Substitutions in a nanobody modelled against a bacterial polymerase beta nucleotidyltransferase domain-containing protein

Target sequence: MQIRERDLKILQAIFSRFASVRRVLLFGSRATGTARRASDIDLAVVAPEMSPSEWTELAEQVEESSIIYRIDLVRLDTLPEGTLKEYILREGIPIYQAGES

Starting nanobody, numbered sequentially along the chain: QVQLVETGGGLVQAGGSLRLSCVASGGTSDSFITGWFRQAPGKERDFVAGIYSGGSNTYYQDSVKGRFTISRDNAKNTVYLQMNSLKPEDTAVYYCKAIYSGPDSPGGLYSVWGRGTLVTVSS

Here is the predicted structure of the unmutated complex.
């Protein structure tokens, strides 16, 4: 259990470097109608003003982190309307919010 | 298997207070994150408040900030939602959801939902 607490703090530190990240939601790996990946942590990022280059940099920092779990990032504000986006909005739990320091 | 039971719902006048409890049983470890959600009639279920396993990180929907407080007592395997200054728009079935690490798996997360407790706020 405490291993995952350390990983959460690493993620929060990464997200805090990007002013365009407003919120990050933790959701389950189960998505209706999609193939499941062997991801350990699924995160939805709310960043409506983030540029594509900032998104790439964020993804690289998460990938290059010391976290040993496989992390799947999706960008919530660019997801098409549909089952996955609705699931994330209904079921996700915030783990990061800008301005909540 | 972990089971979650919500208690503390009921009828209360606007401006009043209630404390909800989410009691976990059947598990061998503390939840990673526990959250409260609510579903008003005819609406989608909506996030209300969440608490991280260490107890220091809390998150709230904007409409409840300053009025609701989430807390946990790990010795009792219980997460509380203190609801103050209740408004009629807070009327809903309140559900708790807890997220756990999978045993021995490479890090799969599992969620468990409670059955819900009804909160009715009269004007």
């Amino acid at each position: 259990m405490q291993i995952r607490e350390r990983d959460l703090k690493i993620l929060q530190a990464i997200f805090s470097r990007f002013a365009s990240v407003r919120r990050v939601l933790l959701f389950g790996s189960r998505a209706t109608g999609t193939a499941r990946r062997a991801s350990d942590i699924d995160l939805a990022v709310v960043a409506p003003e983030m540029s594509p280059s900032e998104w790439t940099e964020l993804a690289e920092q998460v990938e290059e982190s010391s976290i040993i779990y496989r992390i799947d990032l999706v960008r919530l504000d660019t997801l098409p309307e549909g089952t996955l986006k609705e699931y994330i909005l209904r079921e996700g739990i915030p783990i990061y919010q800008a301005g909540e320091s | 298997q972990v089971q979650l039971v919500e208690t503390g719902g009921g009828l209360v006048q606007a401006g009043g207070s209630l404390r909800l409890s989410c009691v976990a049983s059947g598990g061998t470890s503390d939840s990673f994150i526990t959250g409260w959600f609510r579903q008003a009639p005819g609406k989608e279920r909506d996030f209300v408040a969440g608490i991280y396993s260490g107890g220091s990180n809390t998150y709230y929907q904007d409409s409840v900030k300053g009025r609701f407080t989430i807390s946990r007592d790990n010795a009792k395997n219980t997460v509380y939602l203190q609801m103050n200054s209740l408004k009629p728009e807070d009327t809903a079935v309140y559900y708790c959801k807890a997220i756990y690490s999978g045993p021995d798996s490479p890090g799969g997360l599992y969620s468990v939902w409670g059955r819900g407790t009804l909160v009715t706020v009269s004007s």

All structures and effects described here were computed by structure prediction, and binding was never measured.

1. The substitution S29R, in CDR1 of the starting nanobody, weakened the modelled interaction. Neither the start nor the mutant could be placed reliably on the target, so no contacts explained the difference. The start remained the running best.

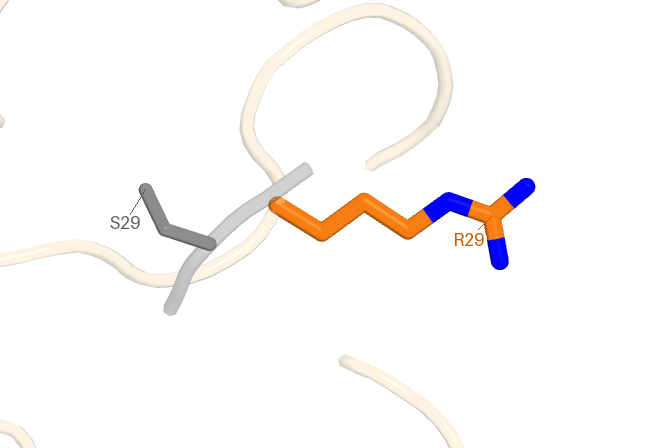
Binder S29R with the old binder laid onto the new pose, the old side chain gray and the new one orange; target residues, blue in close-ups, are too distant to be drawn. Only one of the repeated predictions is pictured each time, with dashes for its possible hydrogen bonds; a bond that most other predictions lack is treated as absent in the text.

2. With K97I and G107K together in CDR3, the modelled interaction was weaker. The pair removed a positive charge at one position and added one at another, but the pose stayed uncertain and neither effect could be traced. Both were dropped.

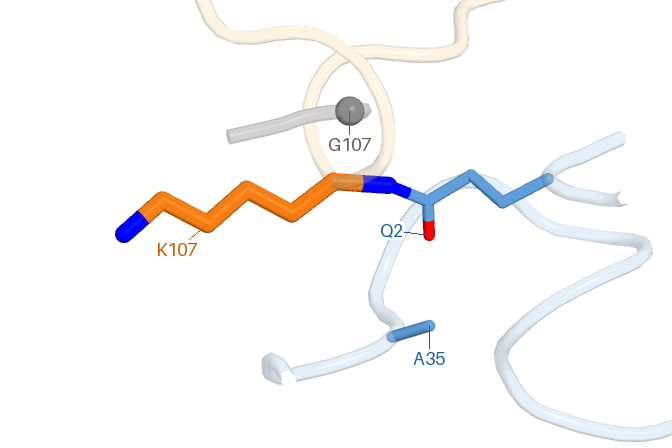
Binder G107K near target Q2 and A35, with the old binder laid onto the new pose.

3. Y59A, in CDR2, gave a weaker modelled interaction than the start. Alanine removed a large aromatic surface, though without a dependable pose for either design no lost contact could be identified. The start was kept.

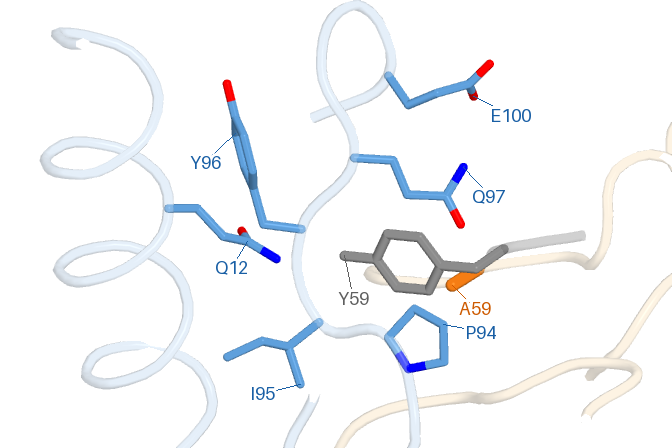
Binder Y59A with target Q12, P94 to Q97 and E100.

4. Y52F, in CDR2, strengthened the modelled interaction. A well-defined pose emerged, in which F52 rested against target L8, on a helix, and I95, on a strand. Removing the hydroxyl probably suited the ring to these two nonpolar side chains. This mutant became the running best.

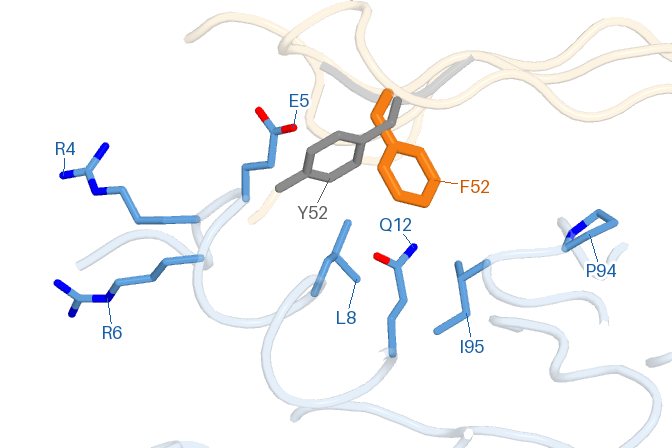
Binder Y52F among target residues including E5, L8, Q12 and I95.

5. Combining G54E and Y59F in CDR2 made the modelled interaction stronger. G54 had only grazed target E5, whereas E54 packed against it and formed a backbone hydrogen bond, despite their like charges. F59 gave up the tyrosine's hydrogen bonds to target Q12 and the I95 backbone, but kept its packing on target P94, I95 and Y96 and extended it to target Q97 and S101. Binder F52 also reached target E5, and binder N57 gained a hydrogen bond to target Q12. Neither substitution could be credited alone, and both were carried forward.

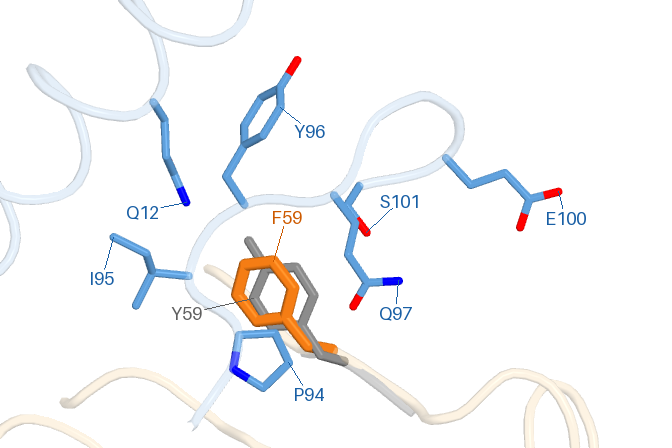
Binder Y59F beside target Q12, P94 to Q97, E100 and S101.

6. The mutant carrying G35S in CDR1 and D104T in CDR3 had a much weaker modelled interaction. It no longer settled into a reliable pose. G35 had lightly touched target I93, and D104 had had no consistent partner. Crowding at position 35 was one possible cause, but the two effects were not separable. The running best was unchanged.

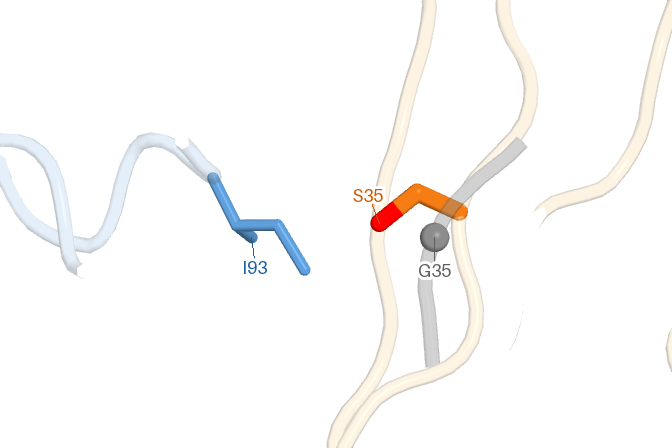
Binder G35S next to target I93.

7. D104E and G107I, both in CDR3, weakened the modelled interaction greatly. The pose became uncertain, although D104 had made no lasting contact and G107 had only brushed target D40. A branched residue in place of glycine may have restricted the loop, but the contacts did not explain the loss. Neither was retained.

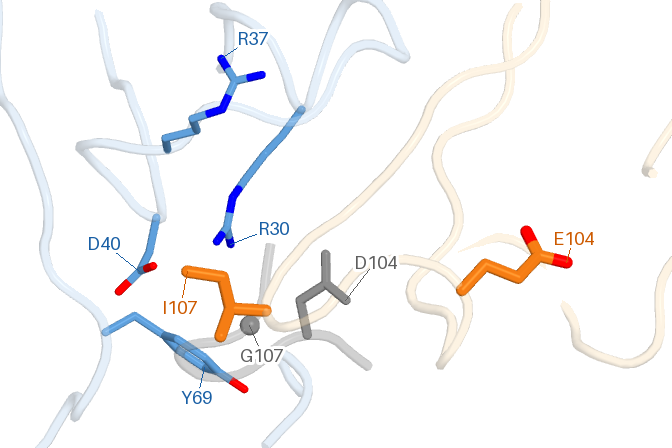
Binder G107I and D104E with target R30, R37, D40 and Y69.

8. When G35I was made alone in CDR1, the modelled interaction became far weaker. Isoleucine might have turned the glycine's faint contact with target I93 into hydrophobic packing, but instead the complex lost its defined pose. This suggested little room for a side chain here, consistent with the serine in mutant 6. G35 was kept.

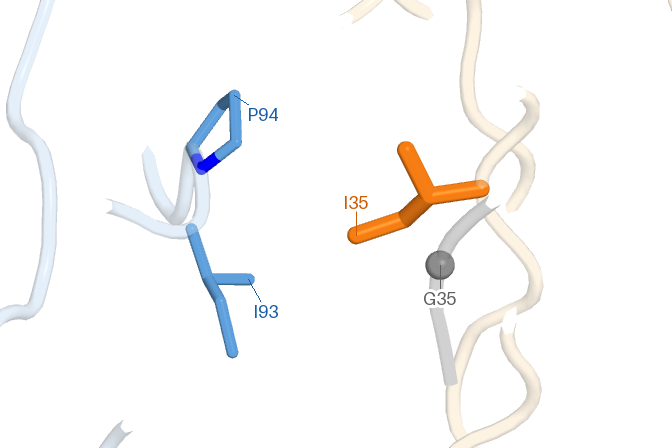
Binder G35I facing target I93 and P94.

9. F52N, in CDR2, left the modelled interaction weaker. The phenylalanine had packed against target E5, L8 and I95. Asparagine hydrogen-bonded to E5 and still met L8, but lost I95. The pose shifted, and binder F32, S101 and L109 all lost their contacts with target I3. Together with Y52F, this suggested that the site preferred a wholly nonpolar ring, so F52 stayed.

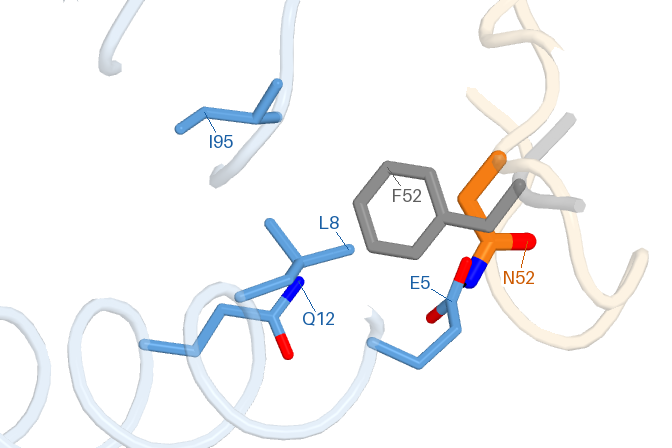
Binder F52N with target E5, L8, Q12 and I95.

10. E54S in CDR2, paired with P106S in CDR3, produced a stronger modelled interaction. S54 kept the backbone hydrogen bond to target E5 and added another, while removing a negative charge from beside that glutamate. P106 had skimmed target R37 and D40, and S106 skimmed only D40. Relief of charge repulsion was a plausible explanation, although a change in loop flexibility could also have contributed. The double mutant became the running best.

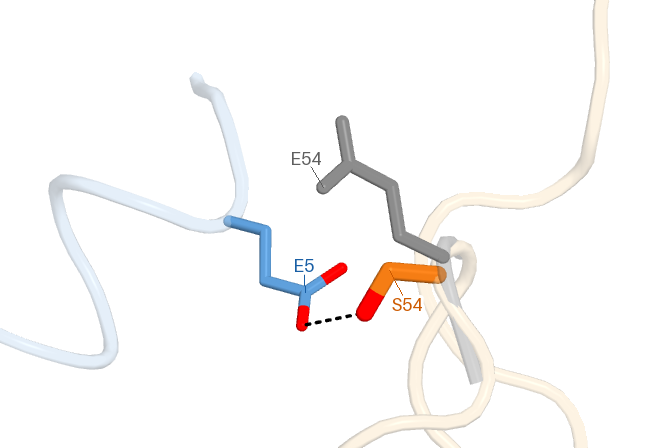
Binder E54S beside target E5.

11. After S101Y in CDR3, the modelled interaction was much weaker. The serine had packed against target Q2 and I3 and hydrogen-bonded to the I3 backbone. Tyrosine lay against target R4 and Y69 instead, and binder L109 lost its own contact with I3. The ring was probably too bulky to sit close to the target's N-terminal segment. Serine was retained.

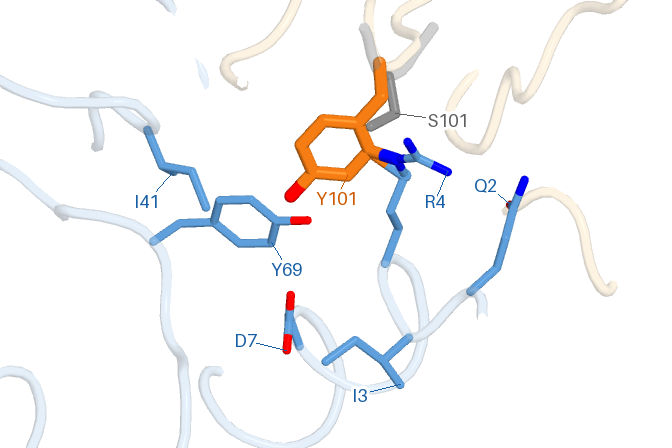
Binder S101Y with target Q2, I3, R4, D7, I41 and Y69.

12. S54K in CDR2 and D104F in CDR3 together weakened the modelled interaction sharply. No dependable pose remained. S54 had made two hydrogen bonds to target E5, while D104 had only grazed target M1. Lysine offered a charge complementary to E5, but any benefit was not evident in this pair, and the loss could not be assigned to either substitution. Both were discarded.

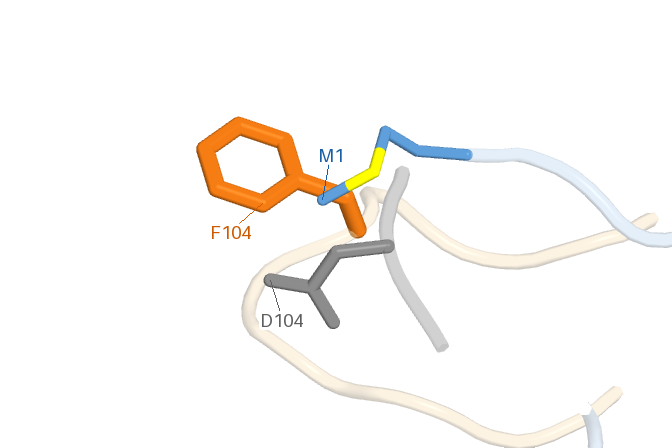
Binder D104F near target M1, with the mutant laid onto the earlier design's pose.

13. For S56T in CDR2 with S106R in CDR3, the modelled interaction came out weaker. S56 had been in marginal contact with target E5 and K9, and T56 with E5 alone. R106 remained at the edge of target D40 without forming a salt bridge. These small differences did not account for the result, and the running best stood.

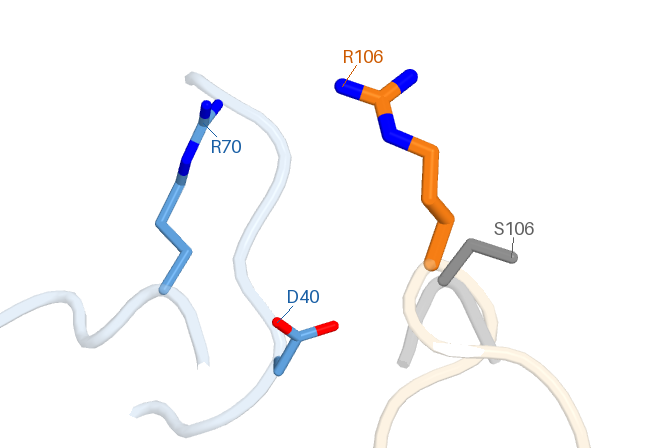
Binder S106R with target D40 and R70.

14. F32L, in CDR1, made the modelled interaction stronger. Phenylalanine had lain against target I3, R4 and L8, and leucine kept R4 and L8 while exchanging I3 for E5. The smaller, more flexible hydrophobic side chain may have fitted the start of the target helix better. L32 was carried forward.

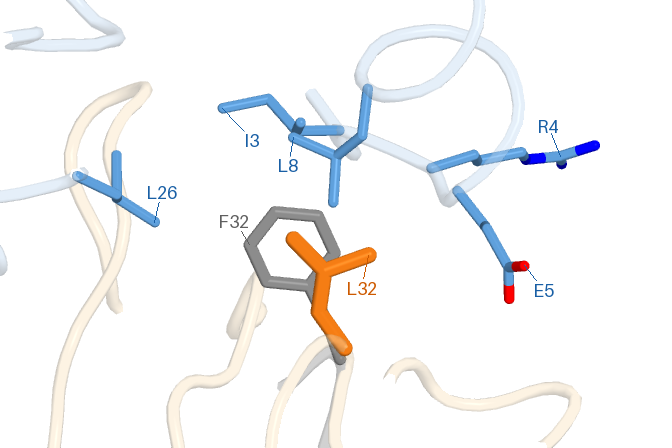
Binder F32L with target I3, R4, E5, L8 and L26.

15. The reversion F59Y, in CDR2, left the modelled interaction about as strong as before. Tyrosine kept the packing along target P94 to Q97 and restored hydrogen bonds to target Q12 and the I95 backbone, while binder F52 gained contact with target K9. The shared ring therefore seemed to matter more than the hydroxyl, whose bonds may only have repaid the cost of shedding water. The running best kept F59.

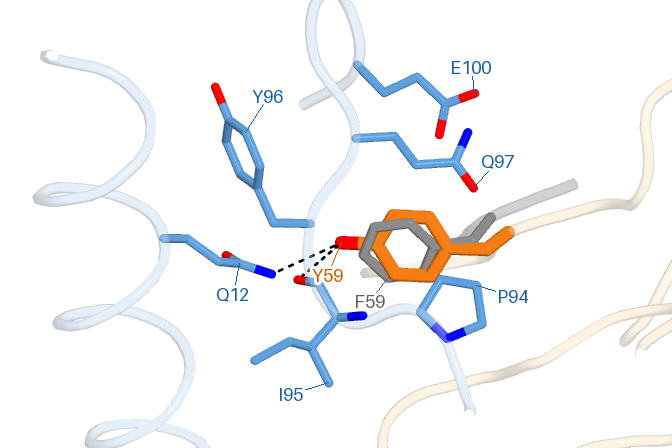
Binder F59Y alongside target Q12, P94 to Q97 and E100.

16. S56D, in CDR2, made no appreciable difference to the modelled interaction. In the running best, S56 hydrogen-bonded to target K9. Aspartate formed no persistent contact, despite its opposite charge to that lysine, while binder N57 gained a hydrogen bond to target Q12. One peripheral polar contact may have offset the other. The substitution was not adopted.

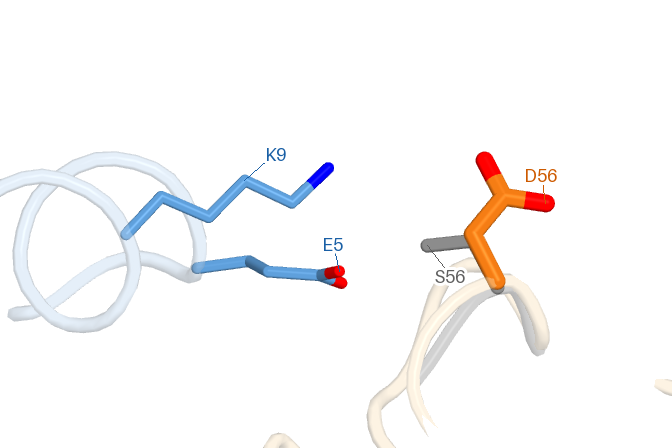
Binder S56D near target E5 and K9.

17. With L32V in CDR1 and I99F in CDR3, the modelled interaction was essentially unchanged. The shorter valine kept target L8 but lost R4 and E5, while F99 added target F27 to the isoleucine's contacts with target L26 and I93. Binder I33 lost target L8. Binder L109 left target S29, and its backbone hydrogen bond moved from target R30 to D40. Gains and losses may have cancelled, and the running best was retained.

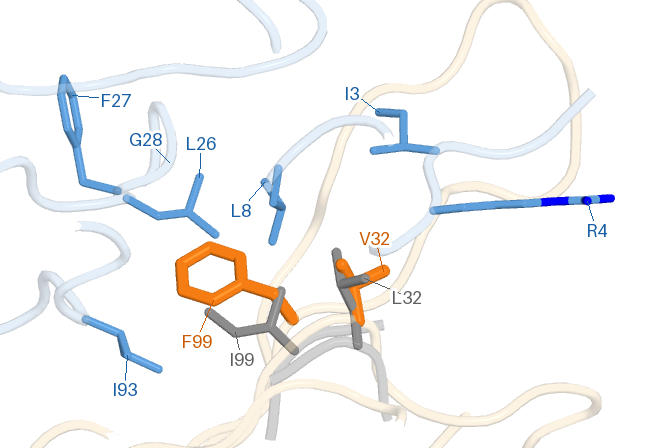
Binder I99F and L32V among target residues including R4, L8, L26, F27 and I93.

18. I33D in CDR1, together with N57S in CDR2, gave a far weaker modelled interaction. The mutant could not be positioned with confidence. I33 had packed against target L8 and I93, whereas N57 had made only glancing contacts with target E5, K9 and Q12. Placing a charge against the hydrophobic patch was the likelier cause, though it was not tested alone. Neither substitution was kept.

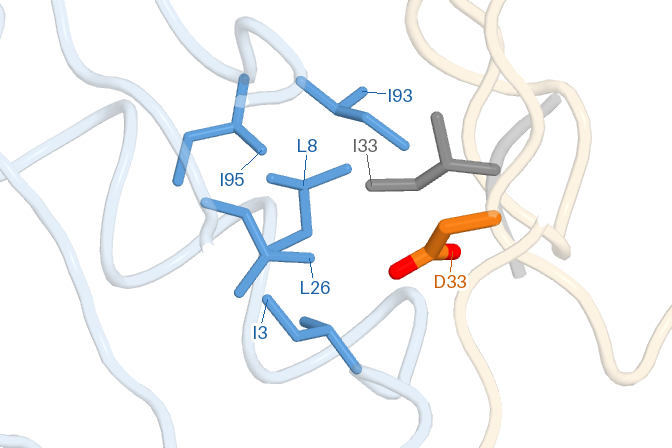
Binder I33D with target I3, L8, L26, I93 and I95.

19. K97F, in CDR3, weakened the modelled interaction by a large margin. The lysine had formed a salt bridge with target E91 and a hydrogen bond to its backbone. Phenylalanine could make neither, and the defined pose was lost. The charged amine thus appeared to be an anchor, a reading compatible with mutant 2, which also put a hydrophobic residue here. K97 was retained.

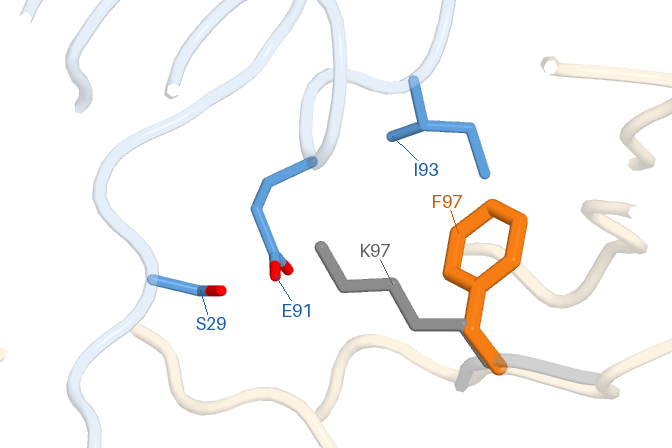
Binder K97F with target S29, E91 and I93, the mutant laid onto the earlier design's pose.

The best design overall was mutant 14, which differed from the start by F32L, Y52F, G54S, Y59F and P106S. Its modelled interaction was far stronger than that of the start, and its interface was predicted with confidence.

Final nanobody: QVQLVETGGGLVQAGGSLRLSCVASGGTSDSLITGWFRQAPGKERDFVAGIFSSGSNTFYQDSVKGRFTISRDNAKNTVYLQMNSLKPEDTAVYYCKAIYSGPDSSGGLYSVWGRGTLVTVSS

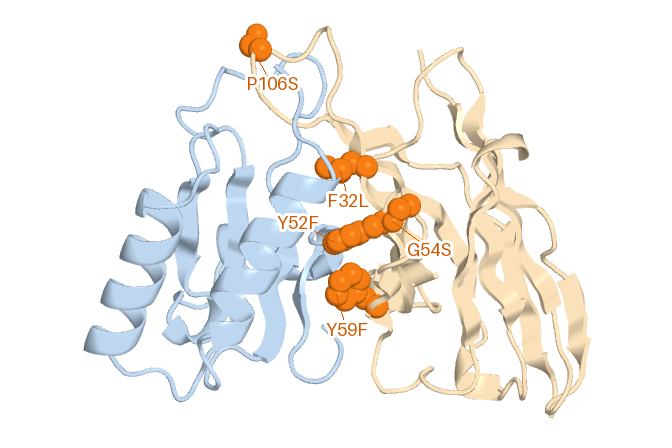
The final complex, with the target pale blue, the binder pale orange and the side chains that differ from the start shown as orange spheres.

The predictions favored nonpolar cover for the patch formed by target L8, L26, I93 and I95. Binder L32, I33, F52 and I99 supplied it, with leucine preferred to phenylalanine at 32 and phenylalanine to tyrosine or asparagine at 52. Along the target strand from P94 to Q97, either phenylalanine or tyrosine served at binder position 59, and framework F47 met target I93 and P94.

Around this patch, the models favored small polar residues and complementary charges. Binder S53 and S54 hydrogen-bonded to target E5, and binder S101 to the backbone of target I3. Binder L109 packed on target I3, L26 and S29. Target E91 was held by binder K97, along with framework F37, R45 and W113, and binder K65 paired with target E100.

The clearest changes to avoid, by these predictions, were bulk at binder positions 35 and 101, a small polar residue at 52, and loss of the lysine at 97. A charge at 33 and replacement of D104 or G107 also warranted caution, although these were tested only alongside other substitutions.